# Editing a nanobody against a DUF1893 domain-containing protein

The site on this DUF1893 domain-containing protein from Muribaculaceae posed a mixed chemical problem. Its helices presented hydrophobic side chains close to acidic ones, while the adjoining loops offered arginines and backbone groups available for hydrogen bonding. A binder had to cover the nonpolar surface without leaving polar groups buried and unpaired. All structures and binding outcomes described here were computed by a structure prediction model, and none was measured.

Target sequence: MNRLVELLHDSGATLVVESRGEVMTFTSRGVKDLFELYTNHRELLQGARVADKVTGAGAAALMALGGVAEYHTDVISEKALSLLDRSGVAGMAEKVVPYIINRAGTGQCPLESLIGDIDNLEEIYDVIVGFMDSLCP

Starting nanobody (VHH) sequence: QLQLVESGGGLVQAGGSMRLSCAASGSVSGYVMGWHRQAPGKQRELVAAILYSRTGYDDSVKGRFTISRDNTKNTVYLQMNSLKVEDTAVYYCARYDEDEDYPDYWGQGTQVTVSS

This is the structural model for those sequences.
């Protein structure tokens, strides 16, 4: 895990995934890269080790649904931490926050708000699908 | 270029109610629409979002505020009940087109002032 965290911080990546002995780096903001992995390359998430910069409820749900074995994250929301704990996904966070604030400092991410108090992972996935579709109309 | 115009703000007593409207010059259907607010000396924050039939709220307004929309009128609403002095802010309508957490369009804002 320490090697993946170093790569995360040194490479300008927002997400690093180790799967089947291969290390992949990603630079997209939000849930886009995890969503792509889960929907089109789900086998890569099963048993994977993940280093993330900022983990919201959407990212946590995708890690859990994908069968991620271990995570490390720089910042996690309370909801995201609860989802990972309930799902038995092992890991740690450097910092826990009440909710994820966007990088512009203009408040909570709308995906975090739309997920709200939903605990069912498949229902959260349905929210993520609709959300990602809205960004490509 | 999409334009968003908020209306319905004003002065209200604590415990009162108010409804804000956001008239859009284009479609609100199929987009995340949000109401944000900025209190004096604070950063702008998302208070409510709507996408299709799903709604989401900041904890500070949950149970008191309701976001809704009329797709045929290209209008988004914010019903605010049980208003508190801390709800005093400029309220902004926003539409998210491409970015997960940064609106592409903002309205000019409408002032809501809650007196004790």
């Amino acid at each position: 895990m320490n090697r993946l965290v170093e790569l995360l911080h040194d490479s300008g990546a927002t997400l690093v995934v180790e799967s089947r002995g291969e290390v992949m780096t990603f630079t997209s903001r939000g849930v886009k890269d995890l969503f792509e992995l889960y929907t089109n390359h789900r086998e890569l998430l099963q048993g994977a080790r993940v280093a993330d910069k900022v983990t919201g409820a959407g990212a946590a749900a995708l890690m859990a649904l994908g069968g991620v074995a271990e995570y490390h994250t720089d910042v996690i929301s309370e909801k995201a931490l609860s989802l990972l704990d309930r799902s038995g996904v092992a890991g740690m966070a450097e910092k826990v926050v009440p909710y994820i604030i966007n990088r512009a400092g203009t408040g909570q991410c709308p995906l975090e708000s739309l997920i709200g108090d939903i605990d069912n992972l498949e229902e959260i996935y349905d929210v993520i699908v609709g959300f990602m579709d809205s960004l490509c109309p | 270029q999409l334009q968003l115009v908020e209306s319905g703000g004003g002065l209200v007593q604590a415990g009162g109610s108010m409804r804000l409207s956001c008239a859009a010059s284009g479609s609100v259907s199929g987009y995340v629409m949000g109401w944000h607010r900025q209190a004096p000396g604070k950063q702008r924050e998302l208070v409510a979002a709507i996408l299709y039939s799903r709604t989401g709220y900041d904890d500070s307004v949950k149970g008191r505020f309701t976001i809704s929309r009329d797709n045929t009128k290209n209008t988004v609403y914010l019903q605010m009940n049980s208003l508190k002095v801390e709800d005093t802010a400029v309220y902004y309508c926003a539409r998210y087109d491409e970015d997960e957490d940064y609106p592409d369009y903002w309205g000019q804002g409408t002032q809501v002032t809650v007196s004790s």

Residues were numbered sequentially along each chain, not by an antibody scheme. Every edit was made in the binder, and each mutant was built from and compared with the best design so far, called the reference.

## CDR contacts with the C-terminal helix

Y31D replaced a CDR1 tyrosine that only grazed target Ser134. Predicted affinity was much lower. Asp31 kept that marginal contact, but binder Leu51 lost its packing on target Ser134, and binder Tyr52 came away from target Gly130. The aromatic ring may have helped position CDR2 against the helix.

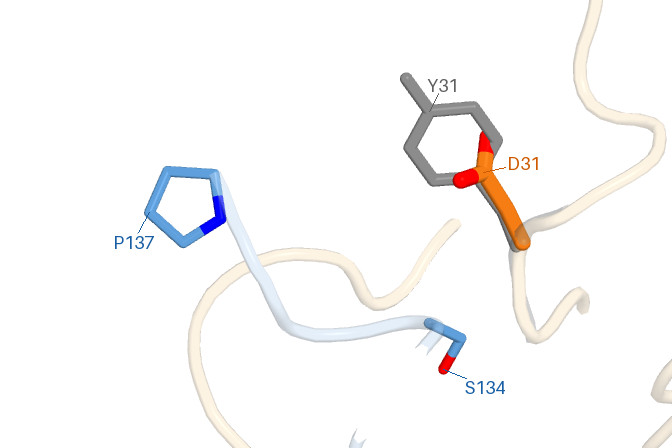
Y31D is shown with the old side chain in gray, the new one in orange, and target Ser134 and Pro137 in blue. Only one of the repeated predictions is pictured each time, with dashes for its possible hydrogen bonds; the text goes by what most predictions agree on, which may be fewer bonds.

D97T/E100D changed two CDR3 acids. Asp97 had lightly touched target Ser134 and Leu135, whereas Glu100 had lain against target Gly30, Val31, Phe131 and Leu135 and hydrogen-bonded to the backbone of target Val31 and Lys32. The modelled interface deteriorated. Thr97 stayed peripheral, and Asp100 retained only the packing on target Phe131 and Leu135. The shorter acid probably could not reach the backbone, although this mutant did not separate the two edits.

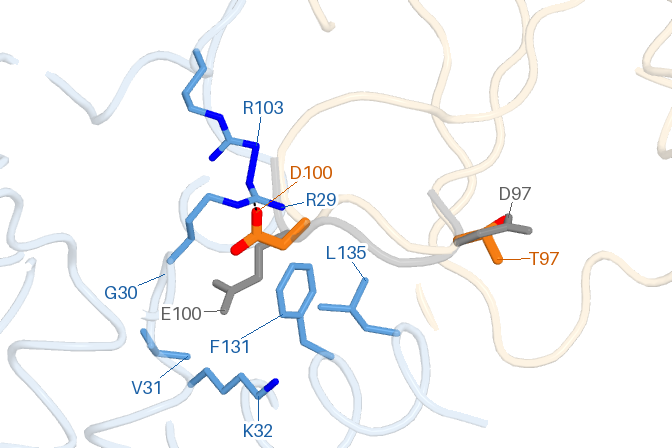
D97T/E100D is shown with target Gly30, Val31, Lys32, Phe131 and Leu135.

Y96G removed a CDR3 ring that had rested on target Pro110. The result was a predicted loss. Gly96 merely brushed target Ser134. Aromatic rings pack well against proline, and glycine presumably left that surface uncovered.

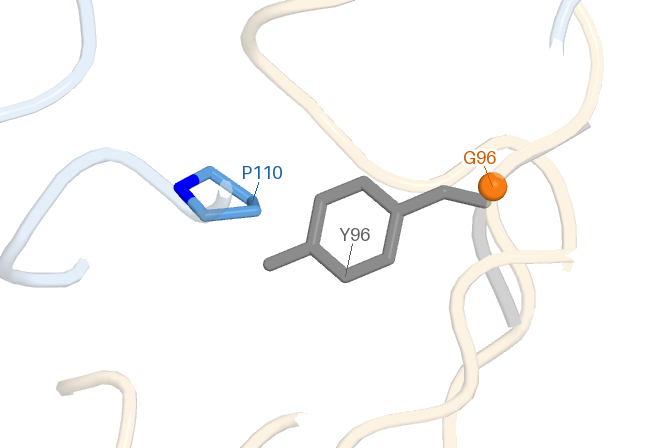
Y96G is shown beside target Pro110.

G30H/R54V altered CDR1 Gly30, at the edge of target Ser134, and CDR2 Arg54, which had formed a salt bridge with target Glu123 and lain against target Val127. The modelled interface deteriorated sharply. His30 remained marginal, and Val54 packed on target Leu114, as did binder Val32. Binder Tyr52 left target Gly130, and binder Glu100 lost its bond to the backbone of target Lys32. These scattered changes suggested a shifted pose, which either edit could have caused.

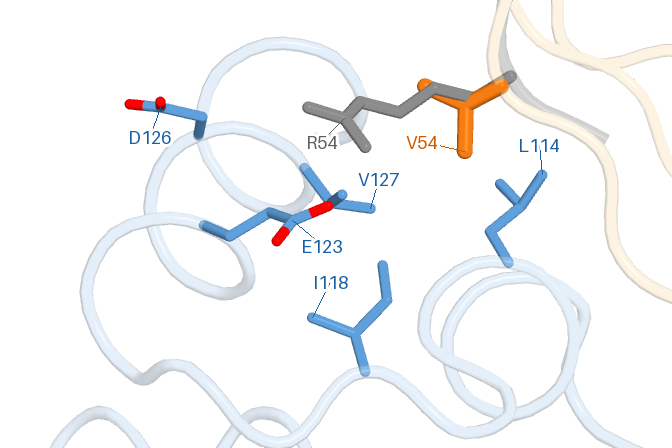
R54V is shown with target Leu114, Glu123 and Val127.

E98Y put an aromatic ring in place of a CDR3 glutamate that had scarcely met target Leu135. A large predicted loss followed, and the binder could no longer be placed reliably. The slight original contact did not explain this result.

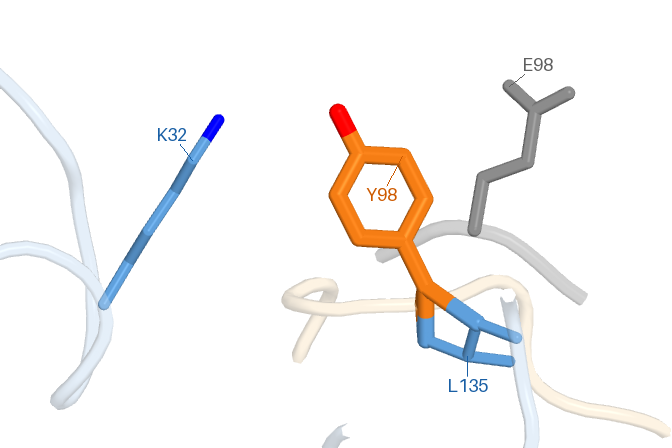
E98Y is shown near target Lys32 and Leu135.

## CDR3 and the arginine-bearing loops

D101E lengthened a CDR3 acid that had formed a salt bridge with target Arg29 and packed against target Asn102. Predicted affinity was higher, and this mutant became the reference. Glu101 packed on target Asn102 and Cys109 and bonded to that asparagine through its own backbone. It also engaged target Arg103 through a salt bridge and a hydrogen bond to the arginine's backbone. The extra methylene probably let it fit further along this loop, outweighing a lost backbone hydrogen bond from binder Gly56 to target Ser113.

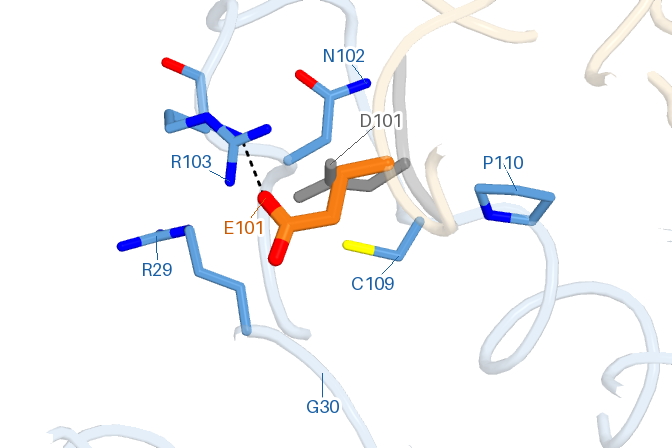
D101E is shown with target Arg29, Asn102, Arg103 and Cys109.

## The surface around target Leu114 and Phe131

G56S added a small polar side chain to a CDR2 glycine that now only skimmed target Ser113 and Leu114. Predicted affinity was far lower. Ser56 nevertheless packed on both residues and hydrogen-bonded to target Ser113, so the contacts did not account for the loss. Glycine may have allowed a backbone shape or close approach that a side chain hindered.

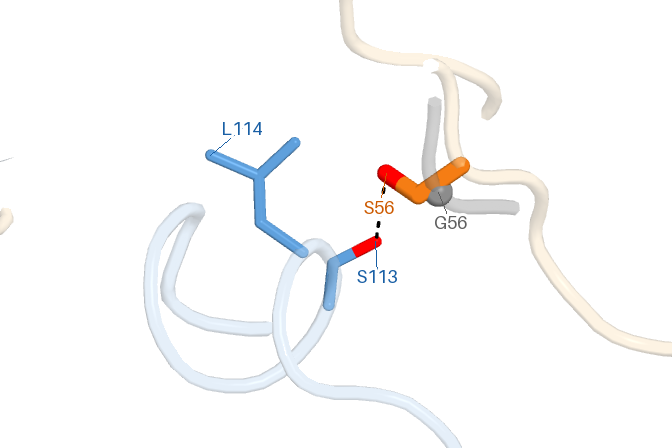
G56S is shown against target Ser113 and Leu114.

In A49R/R54L, the CDR2 residues replaced were Ala49, which had sat against target Leu114, and Arg54, the partner of target Glu123 and Val127. The predicted loss was large, and no dependable pose emerged. A long, charged arginine probably fitted poorly where a methyl group had met leucine, but that edit was not tested alone.

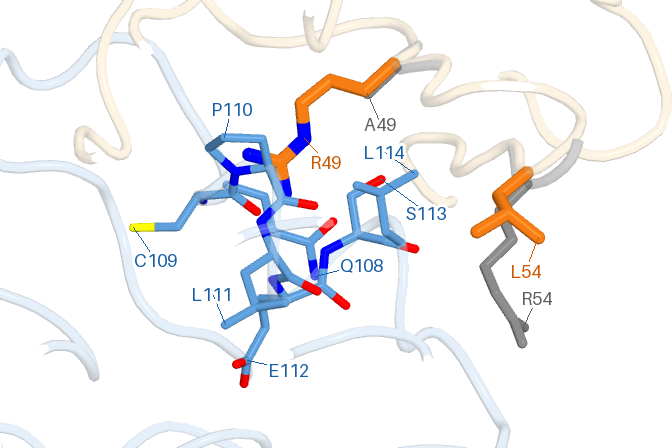
A49R/R54L is laid onto the earlier design's pose, with target Pro110, Ser113 and Leu114.

V32Q exchanged a CDR1 valine that had packed against target Phe131. The modelled interface deteriorated severely, leaving the binder's position uncertain. The longer, polar glutamine was probably a poor match for a phenyl ring, which would do little to satisfy its amide.

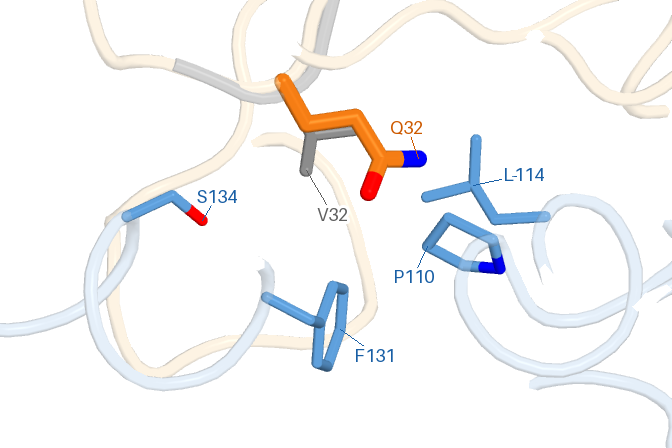
V32Q is laid onto the earlier design's pose, with target Pro110, Leu114, Phe131 and Ser134.

## CDR3 and CDR2 along the target helices

E100D, now made alone, shortened the glutamate that had spanned target Gly30, Val31, Phe131 and Leu135 and bonded to the backbone of target Val31 and Lys32. Predicted affinity fell steeply. Asp100 kept only its packing on target Phe131, and binder Glu101 lost contact with target Cys109. Because the charge was unchanged, the result pointed to reach: the carboxylate apparently needed the full glutamate length to meet the target backbone.

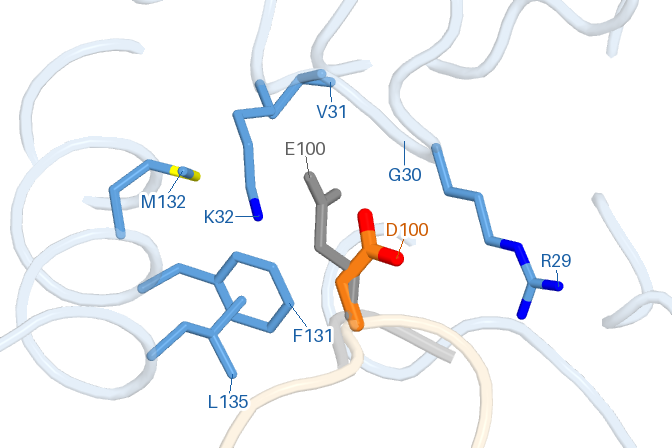
E100D is shown with target Gly30, Val31, Lys32, Phe131 and Leu135.

Y96L/E101D replaced the tyrosine lying on target Pro110 and reverted the glutamate that had engaged target Asn102, Arg103 and Cys109. Together the edits gave a predicted loss. Leu96 packed on target Pro110, Phe131 and Leu135. Asp101 kept the salt bridge and hydrogen bond with target Arg103 but not the contact with target Cys109, and binder Glu100 stopped packing on target Val31. The reversion plausibly surrendered the earlier gain, so the effect of leucine remained unresolved.

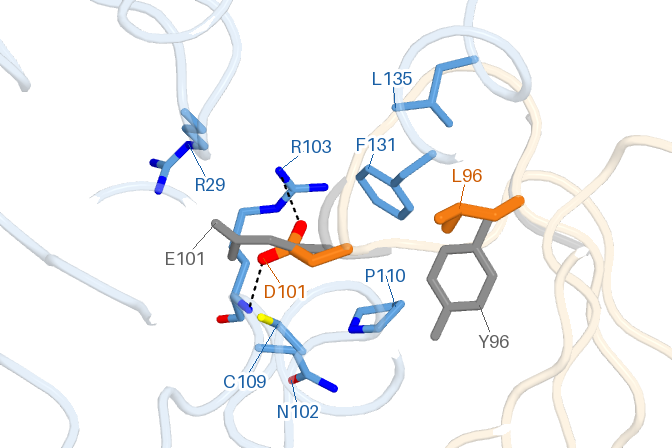
Y96L/E101D is shown with target Asn102, Arg103, Cys109, Pro110, Phe131 and Leu135.

R54L by itself removed the arginine that had paired with target Glu123 and rested on target Val127. Predicted affinity was lower. Leu54 preserved the packing but could not form the salt bridge, which suggested that the charge pair contributed. The loss was smaller than with A49R/R54L, implying that Arg49 had done additional harm there.

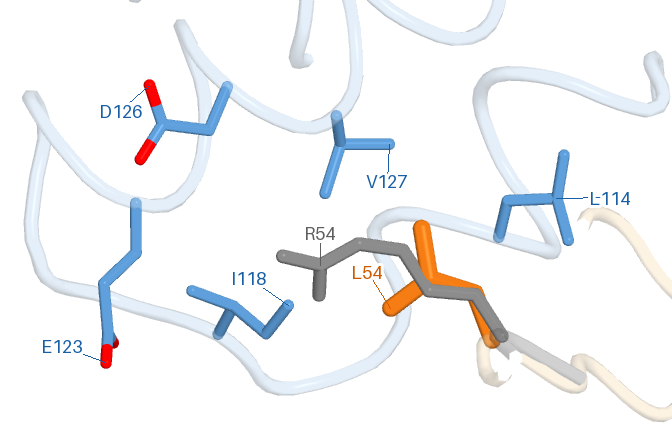
R54L is shown with target Glu123, Asp126 and Val127.

D97L placed a hydrophobic side chain where CDR3 Asp97 had made glancing contact with target Ser134 and Leu135. The modelled interface deteriorated. Leu97 packed on target Cys136 and their backbones formed a hydrogen bond, additions that left the loss unexplained. Aspartate may have better supported the shape or solvation of CDR3.

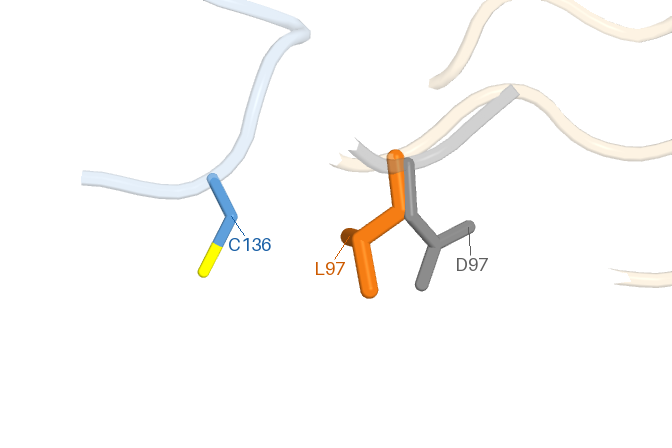
D97L is shown beside target Cys136.

## The CDR2 and CDR3 rims

Y52N/Y57I replaced two CDR2 tyrosines. In the reference, Tyr52 had packed on target Gly130 and hydrogen-bonded to target Asp133, while Tyr57 had grazed target Gln108 and Ser113. The modelled interface improved, and both edits joined D101E in the reference. Asn52 had no persistent target contact, and Ile57 only brushed target Ser113. The contacts offered no reason for the gain, and neither edit could be credited separately.

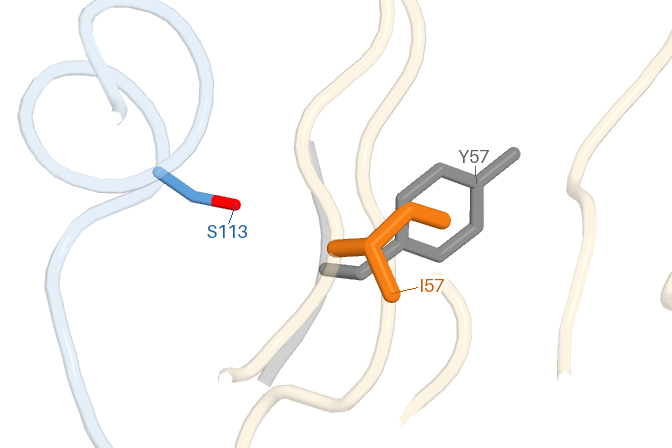
Y57I is shown beside target Ser113.

Y102L changed a CDR3 tyrosine that had rested on target Ala104. This brought a predicted gain, and the edit was carried into the reference. Binder Leu102 packed along target Asn102, Arg103 and Ala104. Target Arg103 also gained a salt bridge with binder Asp99 and packing from binder Glu101, although binder Val32 lost a contact with target Pro110. The smaller leucine probably let CDR3 settle more closely against this loop.

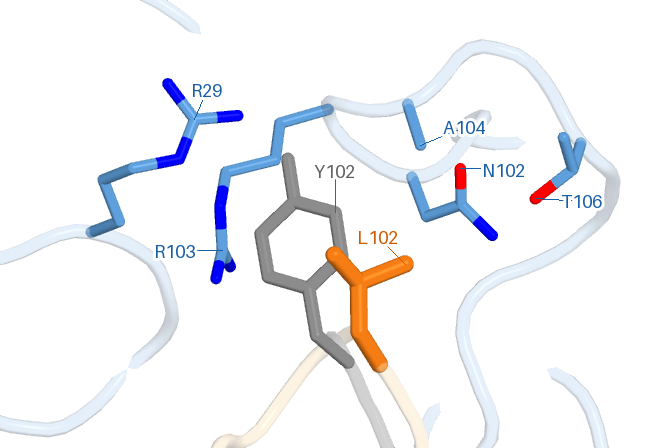
Y102L is shown with target Asn102, Arg103 and Ala104.

E98Y was repeated on the updated reference, where Glu98 still lay at the fringe of target Leu135. Predicted affinity was again much lower, with no trustworthy placement of the binder. The same result in two backgrounds suggested that the glutamate supported the conformation or charge of CDR3, or that tyrosine could not be accommodated.

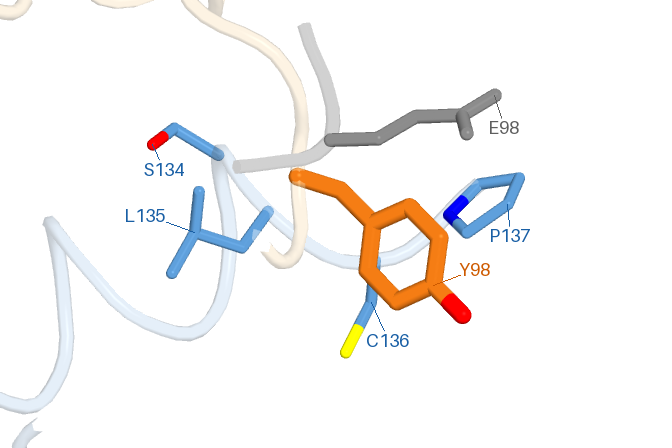
E98Y is shown with target Ser134, Leu135, Cys136 and Pro137.

G56R introduced a long, basic side chain at the glycine bordering target Ser113 and Leu114. The predicted loss was large, and the complex had no well-defined arrangement. Since serine had also fared badly, the position probably depended on glycine's small size or backbone freedom.

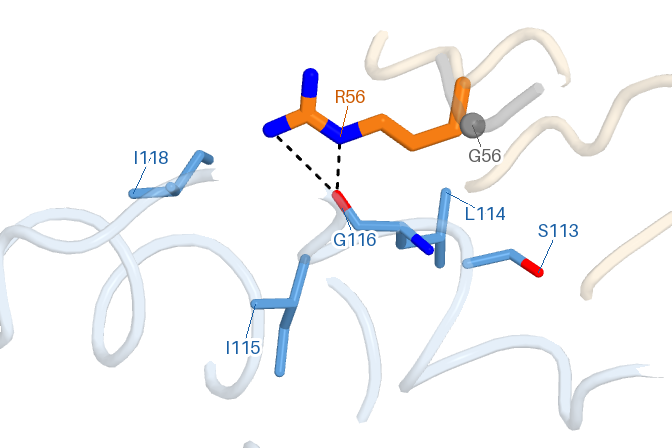
G56R is shown with target Ser113, Leu114 and Ile118.

I50L/T55V altered two CDR2 residues in faint contact with the target, Ile50 near target Leu114 and Thr55 near target Ser113 and Leu114. Predicted affinity was essentially unchanged, and the reference was retained. Leu50 and Val55 made the same light contacts, consistent with replacements of similar size at positions that contributed little directly.

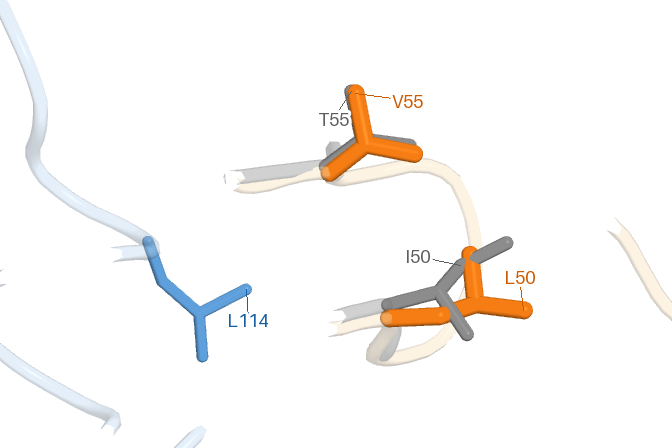
I50L/T55V is shown beside target Leu114.

## The complete interface

The best design overall carried Y52N/Y57I/D101E/Y102L. Its predicted affinity was much higher than that of the starting nanobody, and its interface was modelled with confidence. In this complex, binder Glu101 formed its salt bridge with target Arg29, while binder Asp99 paired with target Arg103.

Final sequence: QLQLVESGGGLVQAGGSMRLSCAASGSVSGYVMGWHRQAPGKQRELVAAILNSRTGIDDSVKGRFTISRDNTKNTVYLQMNSLKVEDTAVYYCARYDEDEELPDYWGQGTQVTVSS

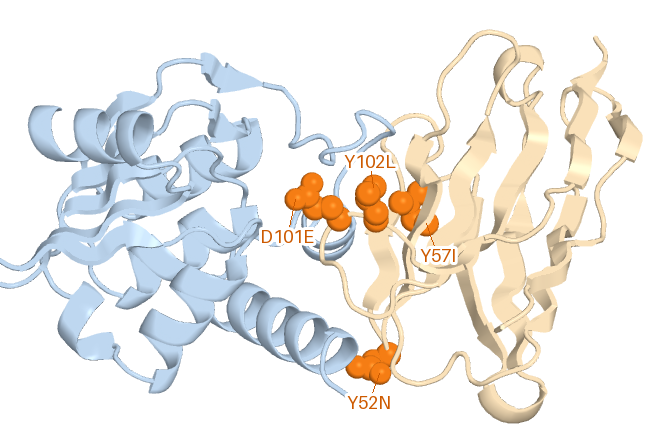
The final complex is shown with the target in pale blue, the binder in pale orange and the side chains that differ from the start as orange spheres.

The predictions favored an acidic CDR3 with enough reach to engage the target loops. Glutamate was preferred to aspartate at binder position 100, where it bonded to the backbone of target Val31 and Lys32, and at position 101, where it extended to target Cys109. Leucine was preferred to tyrosine at binder position 102, alongside the salt bridge from binder Asp99 to target Arg103.

Over the nonpolar surface, the favored design used compact hydrophobic residues and an aromatic ring. Binder Val32, Ala49 and Leu51 covered target Leu114 and Phe131, and binder Leu46 and Tyr96 covered target Pro110. Basic residues met the acidic edge, with binder Arg54 on target Glu123 and binder Lys62 on target Asp117. Binder Leu46, Leu51, Lys62 and Asp99 were never edited, so their roles rested on modelled contacts alone.

The predictions argued against shortening binder Glu100, reducing Tyr96 to glycine, removing the charge of Arg54, or putting long polar side chains at positions 32 and 49. They also favored keeping binder Tyr31, Gly56, Asp97 and Glu98 despite their sparse contacts, whereas the tyrosines at binder positions 52 and 57 could be replaced together. Added contacts alone did not ensure a predicted gain.